# An antibody Fv against a bacterial mRNA interferase

The surface this antibody covers on a bacterial mRNA interferase is made of strands and neighbouring loops. The strands display a tryptophan among charged side chains, while the loops add prolines, a lysine and a phenylalanine.

Target sequence: MVSRGDVWWAALPDPVASEPAYERPVVIIQSDTFNRSRIQTVIVVALTSNLRLAEAPGNVRLSAKKTRLPKDSVANVSQIVTLDKAFLTDRCGRLDTATMLRIDDGVRLVLSL

Starting design: VH: QVQLQESGPGLVKPSETLSLTCTVSGFNMSTSLLHWVRQAPGKGLEWLGVIMPKGLAYYNTPFTSRLTISVDTSKNQFSLKLSSVTAADTAVYYCARSKHAAFEHWGQGTLVTVSS VL: EIVLTQSPDFQSVTPKEKVTITCRASQSVEDYLHWYQQKPDQSPKLLIKHADVLVSGIPSRFSGSGSGTDFTLTINSLEAEDAATYYCQQSYSSTITFGQGTKLEIK

The predicted pose of the binder on its target:
């Protein structure tokens, strides 16, 4: 059901307040081997409508057509979040392989892998 | 099609507990964010709180000591309990579902009057 | 808490005129600002989501603009059925807030 490269709306936890969350779009970066397992969680990168963040190292600008979101967004690769799969609320689309490779490069940069 | 419907007593005595139920259909309740919003007569909209997947609830600050929101997925219902009510709690109470961070679906509302 | 302040509180308007309603947030909400129409004895109805995205089924005379702290709802040729109260709402924070409302009446 959940696949790597999927774009979903999700209830993200507030990292400062430890409270249940606000709704944001995300892209799934967790491998499909793990997604198809019994693991309850999924690893995602948050998307932001703040297009200025496209200039940050490793971030990837995403067109509305590619994400099936109403507006362009940026994959904020420094905002990596693990959440329960139940907090994925609505599936919008899936990014192509070339786009996922750019996001992968950004994640590697941020994490020194 | 998405539907939400509030039900419960229209009259509640001061100091007692206001209790409402919202019955839902047309979407997966277990992966949805479900809210209560109220509107005092002639006043604006006031968000009360949300219940999240797995029954995790968050309440607007003025209500944290008096408000409980809960869910029963087997009945397609979520509920509101507001304790120690006063006349200031007289309002139309709406249940709503957020989608993409906006309140796209609303119930019809139910008036609750707090009076002796 | 993010406070949303609408302006004006009340406006009496002539049909076919352009109407502008503003909403100012006490801090940036990016584009997580939404607009609702509420007619007497009815539930609120979502008009505009994410500052400027028109909801399917809403007449094209409605539009929204802005980002950050300053937002505008525009009705580009008021019709009689547009007499209602209008609310902005932010979902940037986990604590959701609404503006105080703007009531439009027809002259």
């Amino acid at each position: 059901m959940v696949s790597r490269g999927d774009v979903w709306w999700a209830a993200l936890p507030d990292p400062v307040a430890s409270e249940p969350a606000y709704e944001r779009p995300v892209v799934i970066i967790q491998s499909d081997t793990f997604n198809r397992s019994r693991i309850q969680t999924v690893i995602v990168v948050a998307l932001t409508s703040n297009l200025r963040l496209a200039e940050a190292p490793g971030n990837v600008r995403l067109s509305a057509k590619k994400t099936r979101l109403p507006k362009d967004s940026v994959a904020n690769v420094s905002q990596i979040v693990t959440l329960d799969k139940a907090f994925l609320t609505d599936r919008c689309g899936r990014l192509d392989t070339a786009t996922m490779l750019r996001i992968d490069d950004g994640v590697r940069l941020v994490l020194s892998l | 099609q998405v539907q939400l419907q509030e039900s419960g007593p229209g009259l509640v005595k001061p100091s007692e507990t206001l209790s409402l139920t919202c019955t839902v259909s047309g979407f997966n309740m277990s992966t949805s964010l479900l809210h209560w919003v109220r509107q005092a007569p002639g006043k604006g909209l006031e968000w009360l709180g949300v219940i999240m997947p797995k029954g995790l609830a968050y309440y607007n600050t003025p209500f944290t000591s008096r408000l409980t929101i809960s869910v029963d997925t087997s009945k397609n219902q979520f509920s509101l309990k507001l304790s120690s009510v006063t006349a200031a709690d007289t309002a139309v109470y709406y249940c709503a579902r957020s989608k993409h961070a906006a309140f796209e679906h609303w119930g019809q509302g139910t008036l609750v009057t707090v009076s002796s | 808490e993010i406070v949303l302040t609408q302006s004006p509180d009340f406006q009496s308007v002539t049909p076919k005129e352009k109407v502008t309603i503003t909403c100012r947030a006490s801090q940036s909400v990016e584009d997580y600002l939404h607009w609702y129409q509420q007619k007497p004895d009815q539930s609120p109805k979502l008009l505009i989501k994410h500052a400027d995205v028109l909801v399917s089924g809403i007449p094209s005379r409605f539009s929204g603009s802005g980002s950050g702290t300053d937002f505008t709802l525009t009705i580009n040729s008021l019709e009689a059925e547009d007499a209602a109260t209008y609310y902005c709402q932010q979902s940037y924070s986990s604590t959701i807030t609404f503006g105080q409302g703007t009531k439009l009446e027809i002259k």

Every structure and binding outcome here comes from prediction, and nothing has been measured. Numbering is sequential along each chain. Binder residues are marked VH or VL, and unmarked residues belong to the target. Each design is compared with the working design, initially the starting one.

## VH H100->Y, VH A101->I and VL Y32->D

VH H100 lies against W9 and hydrogen-bonds to D90, the VH A101 backbone bonds to E23, and VL Y32 rests on W9 and R24. Does replacing all three give a stronger or weaker binder?

Far weaker, by prediction. No reliable bound arrangement emerges, so contacts cannot explain the loss.

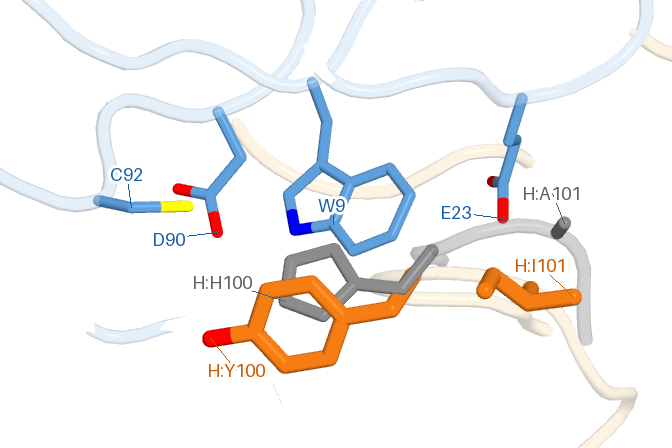
VH H100->Y and VH A101->I, with old side chains gray, new ones orange, and target W9, E23, D90 and C92 blue. Only one of the repeated predictions is pictured each time, with dashes for its possible hydrogen bonds; only those that persist from model to model count as bonds in the text.

## VL D31->E

VL D31 hydrogen-bonds to S49 and forms a salt bridge with K71. Does glutamate disrupt association?

Yes, predicted association suffers. The S49 bond survives, but the salt bridge becomes simple packing and VL Y32 leaves W9. With charge unchanged, the extra length is the likely problem.

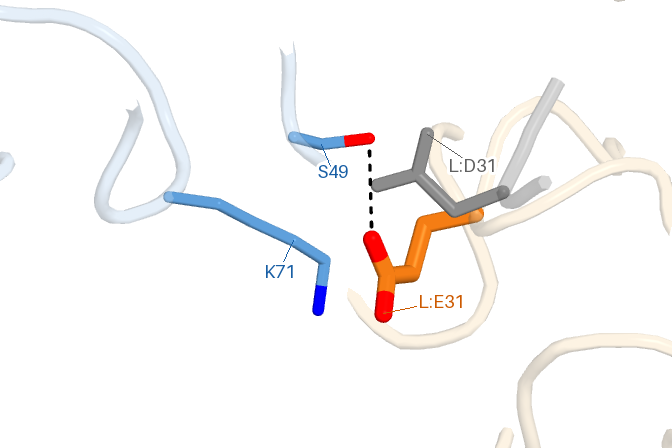
VL D31->E beside target S49 and K71.

## VH P53->F

VH P53 sits against the helical residues A86 and F87. How does a phenylalanine variant compare in affinity?

It is predicted to fall short. The new ring touches A86 but misses F87, and neighbouring contacts disappear. Compact, rigid proline may hold CDR-H2 in a better shape.

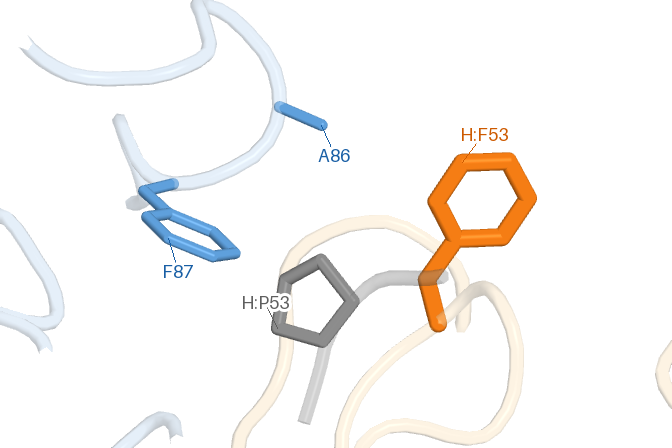
VH P53->F beside target A86 and F87.

## VL H50->Y

VL H50, in CDR-L2, touches W9 and makes a backbone hydrogen bond with K71. Does tyrosine favour binding or disfavour it?

The prediction disfavours it. Tyrosine keeps both contacts and adds P70, but VL Y32 loses W9, perhaps crowded out by the larger ring.

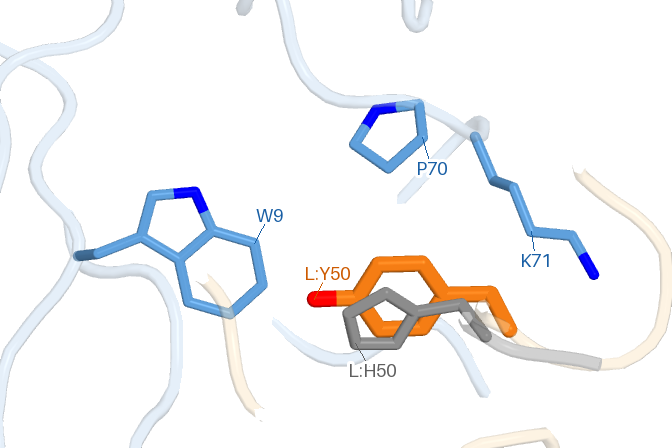
VL H50->Y with target W9, P70 and K71.

## VH M52->L and VH K99->R

Consider this pair, where VH M52 contacts A21 and VH K99 only grazes E23 and D90. Does it raise, lower or preserve binding?

It raises predicted binding, and this becomes the working design. Leucine keeps the A21 contact, and arginine forms a salt bridge with D90. VH K54 gains F87, while VH A101 loses its E23 bond. The new bridge plausibly helps, though neither substitution is tested alone.

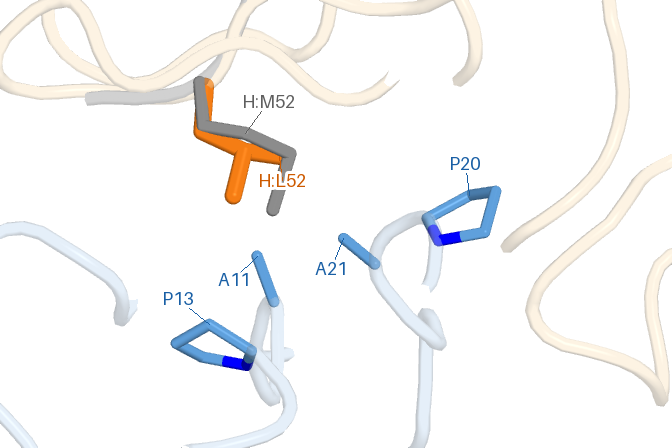
VH M52->L among target A11, P13, P20 and A21.

## VH L33->K and VL H50->I

VH L33 lies against A11 and E23, while VL H50 meets W9 and K71. Does this variant bind less well than the working design?

Yes, less well, as modelled. Lysine pairs with E23 and reaches T89, while isoleucine touches P70 and K71 but gives up W9 and the backbone bond. CDR-H2 loses contacts with D84, A86 and F87, which may outweigh the gains.

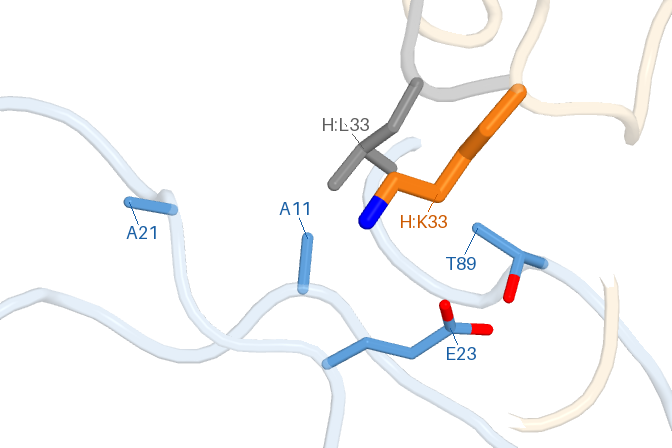
VH L33->K with target A11, A21, E23 and T89.

## VH L33->K alone

Now only the leucine against A11 and E23 changes. Is this a stronger or weaker binder?

Weaker, the prediction says. The E23 salt bridge forms again, but the binder shifts: VH P53 trades A86 and F87 for T89, and VH K54 loses its D84 bridge. Accommodating the long, charged lysine seems enough to pull CDR-H2 out of place.

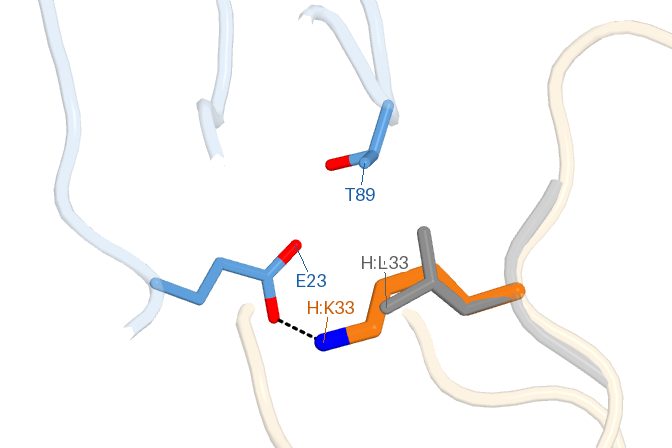
VH L33->K near target E23 and T89, with the old binder overlaid on the new pose.

## VH T31->Q

VH T31, in CDR-H1, only brushes A86, L88 and T89. Does glutamine disrupt association?

No, predicted association is about the same. Glutamine settles against A86 and bonds to the L88 backbone, gains perhaps offset by immobilising a flexible side chain. Threonine stays.

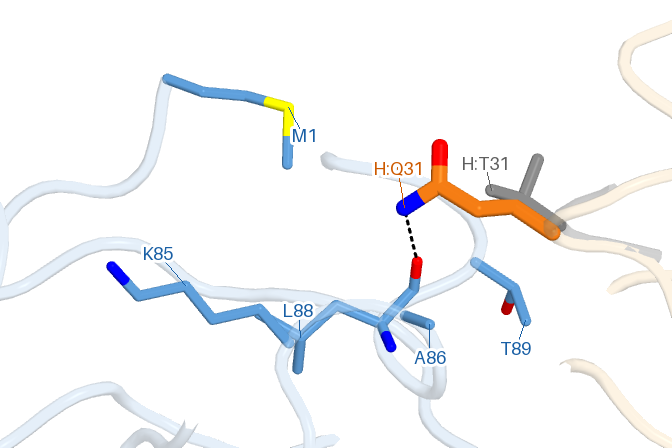
VH T31->Q near target K85, A86, L88 and T89.

## VH Y58->P, VL D52->S and VL Y92->L

VH Y58 covers E19 and P20, VL D52 pairs with K71, and VL Y92 has a backbone bond with R24. How does the triple variant compare in affinity?

Its computed affinity falls short. Proline makes no lasting contact, serine offers K71 a hydrogen bond, and leucine loses the R24 bond. Removing the tyrosines probably costs support along this stretch, but the effects cannot be separated.

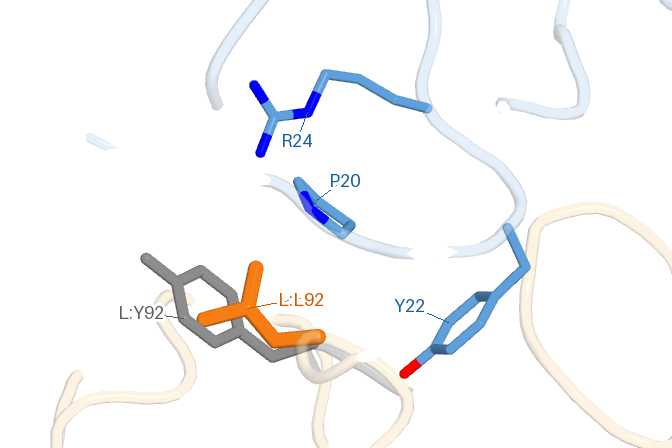
VL Y92->L with target P20, Y22 and R24.

## VH L56->I, VH S98->T and VL S91->D

VH L56 touches F87, VH S98 hydrogen-bonds to E23, and VL S91 skims R24. Do these substitutions favour binding or disfavour it?

They strongly disfavour predicted binding. Isoleucine keeps F87 and aspartate gains a backbone bond with R24, but threonine loses the E23 bond, and VL E30 releases T48 and S49. Disturbed polar contacts may be responsible, with no single substitution isolated.

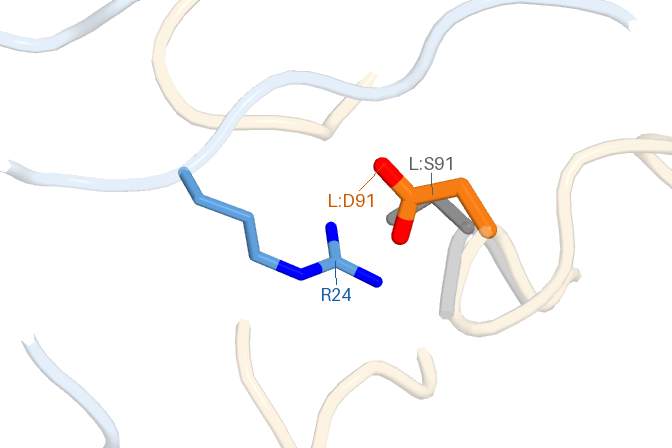
VL S91->D beside target R24.

## VH Y58->D, VL Y32->K and VL Y92->E

Consider charges replacing the tyrosines that meet E19, P20, W9 and R24. Do they raise, lower or preserve binding?

They lower it in the model. The binder shifts, aspartate bonds to Y22, the glutamate backbone bonds to that of A21, and lysine finds no stable partner. These bonds apparently cannot replace aromatic packing.

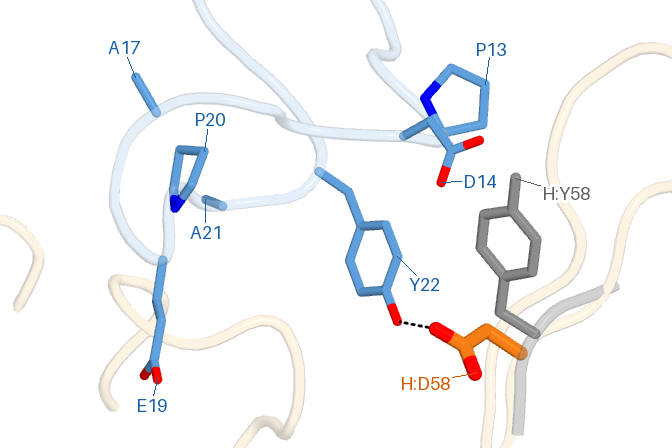
VH Y58->D near target E19, P20, A21 and Y22.

## VL Y32->N

Here only the CDR-L1 ring resting on W9 and R24 changes. Does the asparagine variant bind less well?

Yes, it is expected to. Asparagine holds no steady contact, and VH S98 loses its E23 bond. Like lysine, it probably lacks the broad, flat face that suits tryptophan and arginine.

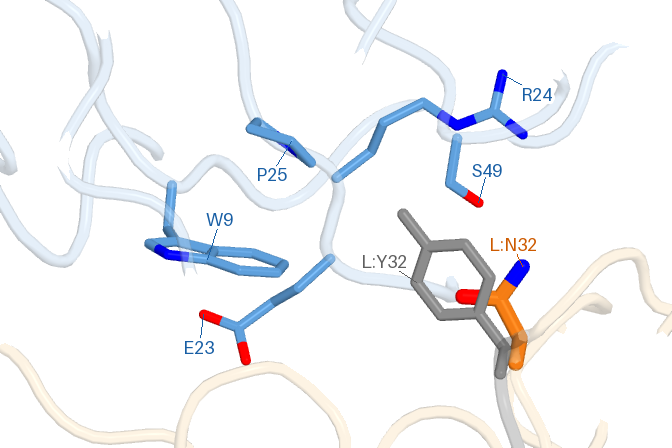
VL Y32->N with target W9, E23, R24, P25 and S49.

## VH A101->Y and VL H50->D

VH A101 now only grazes W9 and E23, while VL H50 contacts W9 and K71. Is this variant a stronger or weaker binder?

It is predicted to be much weaker, with no dependable placement from which to read contacts. Both designs that enlarge VH A101 end this way, suggesting limited room, though both also put aspartate near W9.

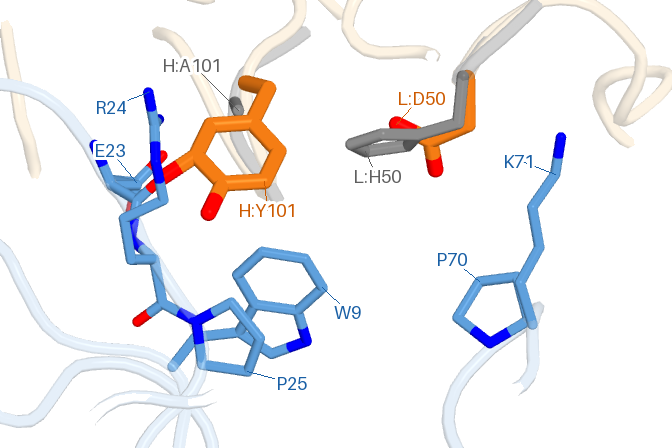
VH A101->Y and VL H50->D around target W9, E23, R24, P70 and K71.

## VL D52->N

VL D52 lies against K71 and forms a salt bridge with it. Does neutral asparagine disrupt association?

No, modelled association is essentially unaffected. A hydrogen bond to K71 seems sufficient, perhaps because VL D31 also supplies a countercharge. The working design keeps aspartate.

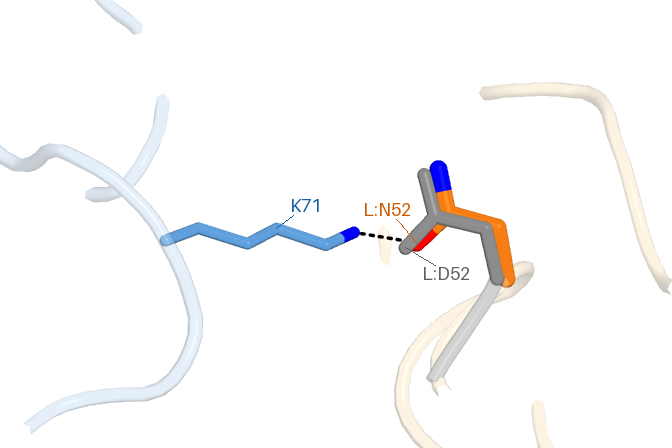
VL D52->N beside target K71.

## VL S94->G

VL S94, in CDR-L3, hydrogen-bonds to E19 and touches P20 and Y22. How does the glycine variant compare in affinity?

It is predicted to outperform the working design, and replaces it. Glycine only brushes P20, A21 and Y22, and VH K54 loses F87, so contacts do not explain the gain. Extra backbone freedom is one possibility.

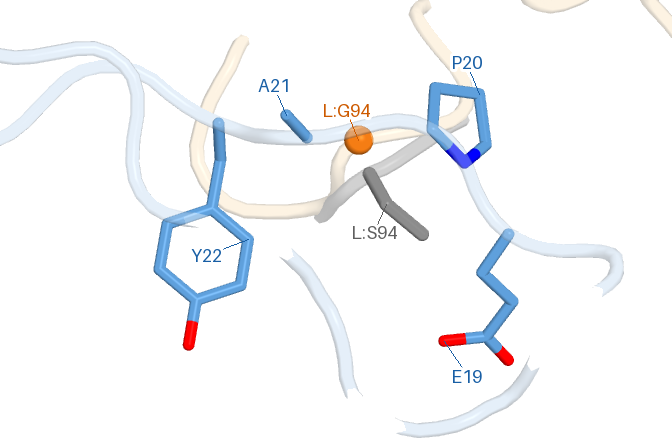
VL S94->G with target E19, P20, A21 and Y22.

## VH L33->V, VH K54->L and VL V53->I

VH L33 contacts A11 and E23, VH K54 touches A86 and pairs with D84, and VL V53 meets P70. Do these substitutions favour binding or disfavour it?

They favour predicted binding, and all are kept. Valine retains only E23, leucine gives up the salt bridge but spans D84, A86 and F87, and isoleucine reaches both P70 and K71. Broader nonpolar packing is a likely reason, though the credit belongs to the set.

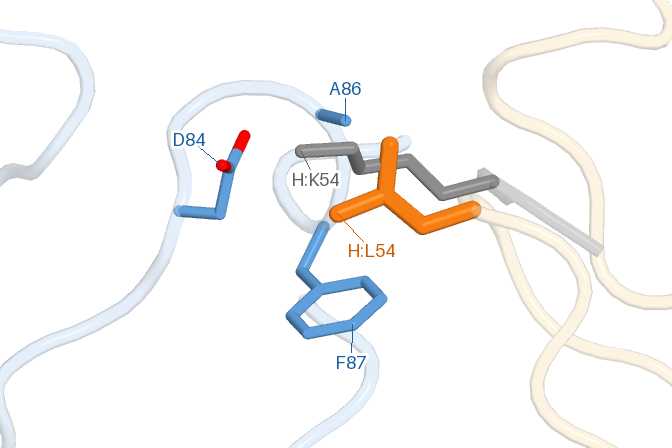
VH K54->L against target D84, A86 and F87.

## What this target wants

The best design carries VH L33->V, VH M52->L, VH K54->L, VH K99->R, VL V53->I and VL S94->G. It is predicted to bind far better than the start, with a confidently modelled interface.

Final design: VH: QVQLQESGPGLVKPSETLSLTCTVSGFNMSTSVLHWVRQAPGKGLEWLGVILPLGLAYYNTPFTSRLTISVDTSKNQFSLKLSSVTAADTAVYYCARSRHAAFEHWGQGTLVTVSS VL: EIVLTQSPDFQSVTPKEKVTITCRASQSVEDYLHWYQQKPDQSPKLLIKHADILVSGIPSRFSGSGSGTDFTLTINSLEAEDAATYYCQQSYSGTITFGQGTKLEIK

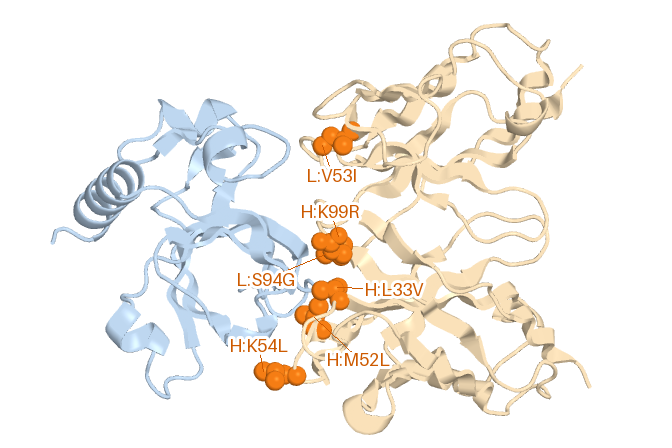
The final complex, with the target pale blue, the binder pale orange and side chains that differ from the start as orange spheres.

The predictions favour rings around W9 and R24, especially VL Y32, with VH H100 alongside and histidine retained at VL 50. The target's charges get polar partners: VH S98 for E23, VH R99 for D90, and the short acid VL D31 for K71. At VL 52, aspartate or asparagine serves.

Around these, the models favour nonpolar packing, with VH P53, VH L54 and VH L56 over the A86 and F87 patch and VL I53 against P70. They also prefer an aliphatic residue at VH 33 and glycine at VL 94.

They argue against lysine at VH 33, larger side chains at VH 53, VL 31 or VL 50, and losing the VL Y32 ring. Less certainly, since the evidence comes from combined substitutions, they favour keeping VH A101 small and leaving VH Y58 and VL Y92 in place.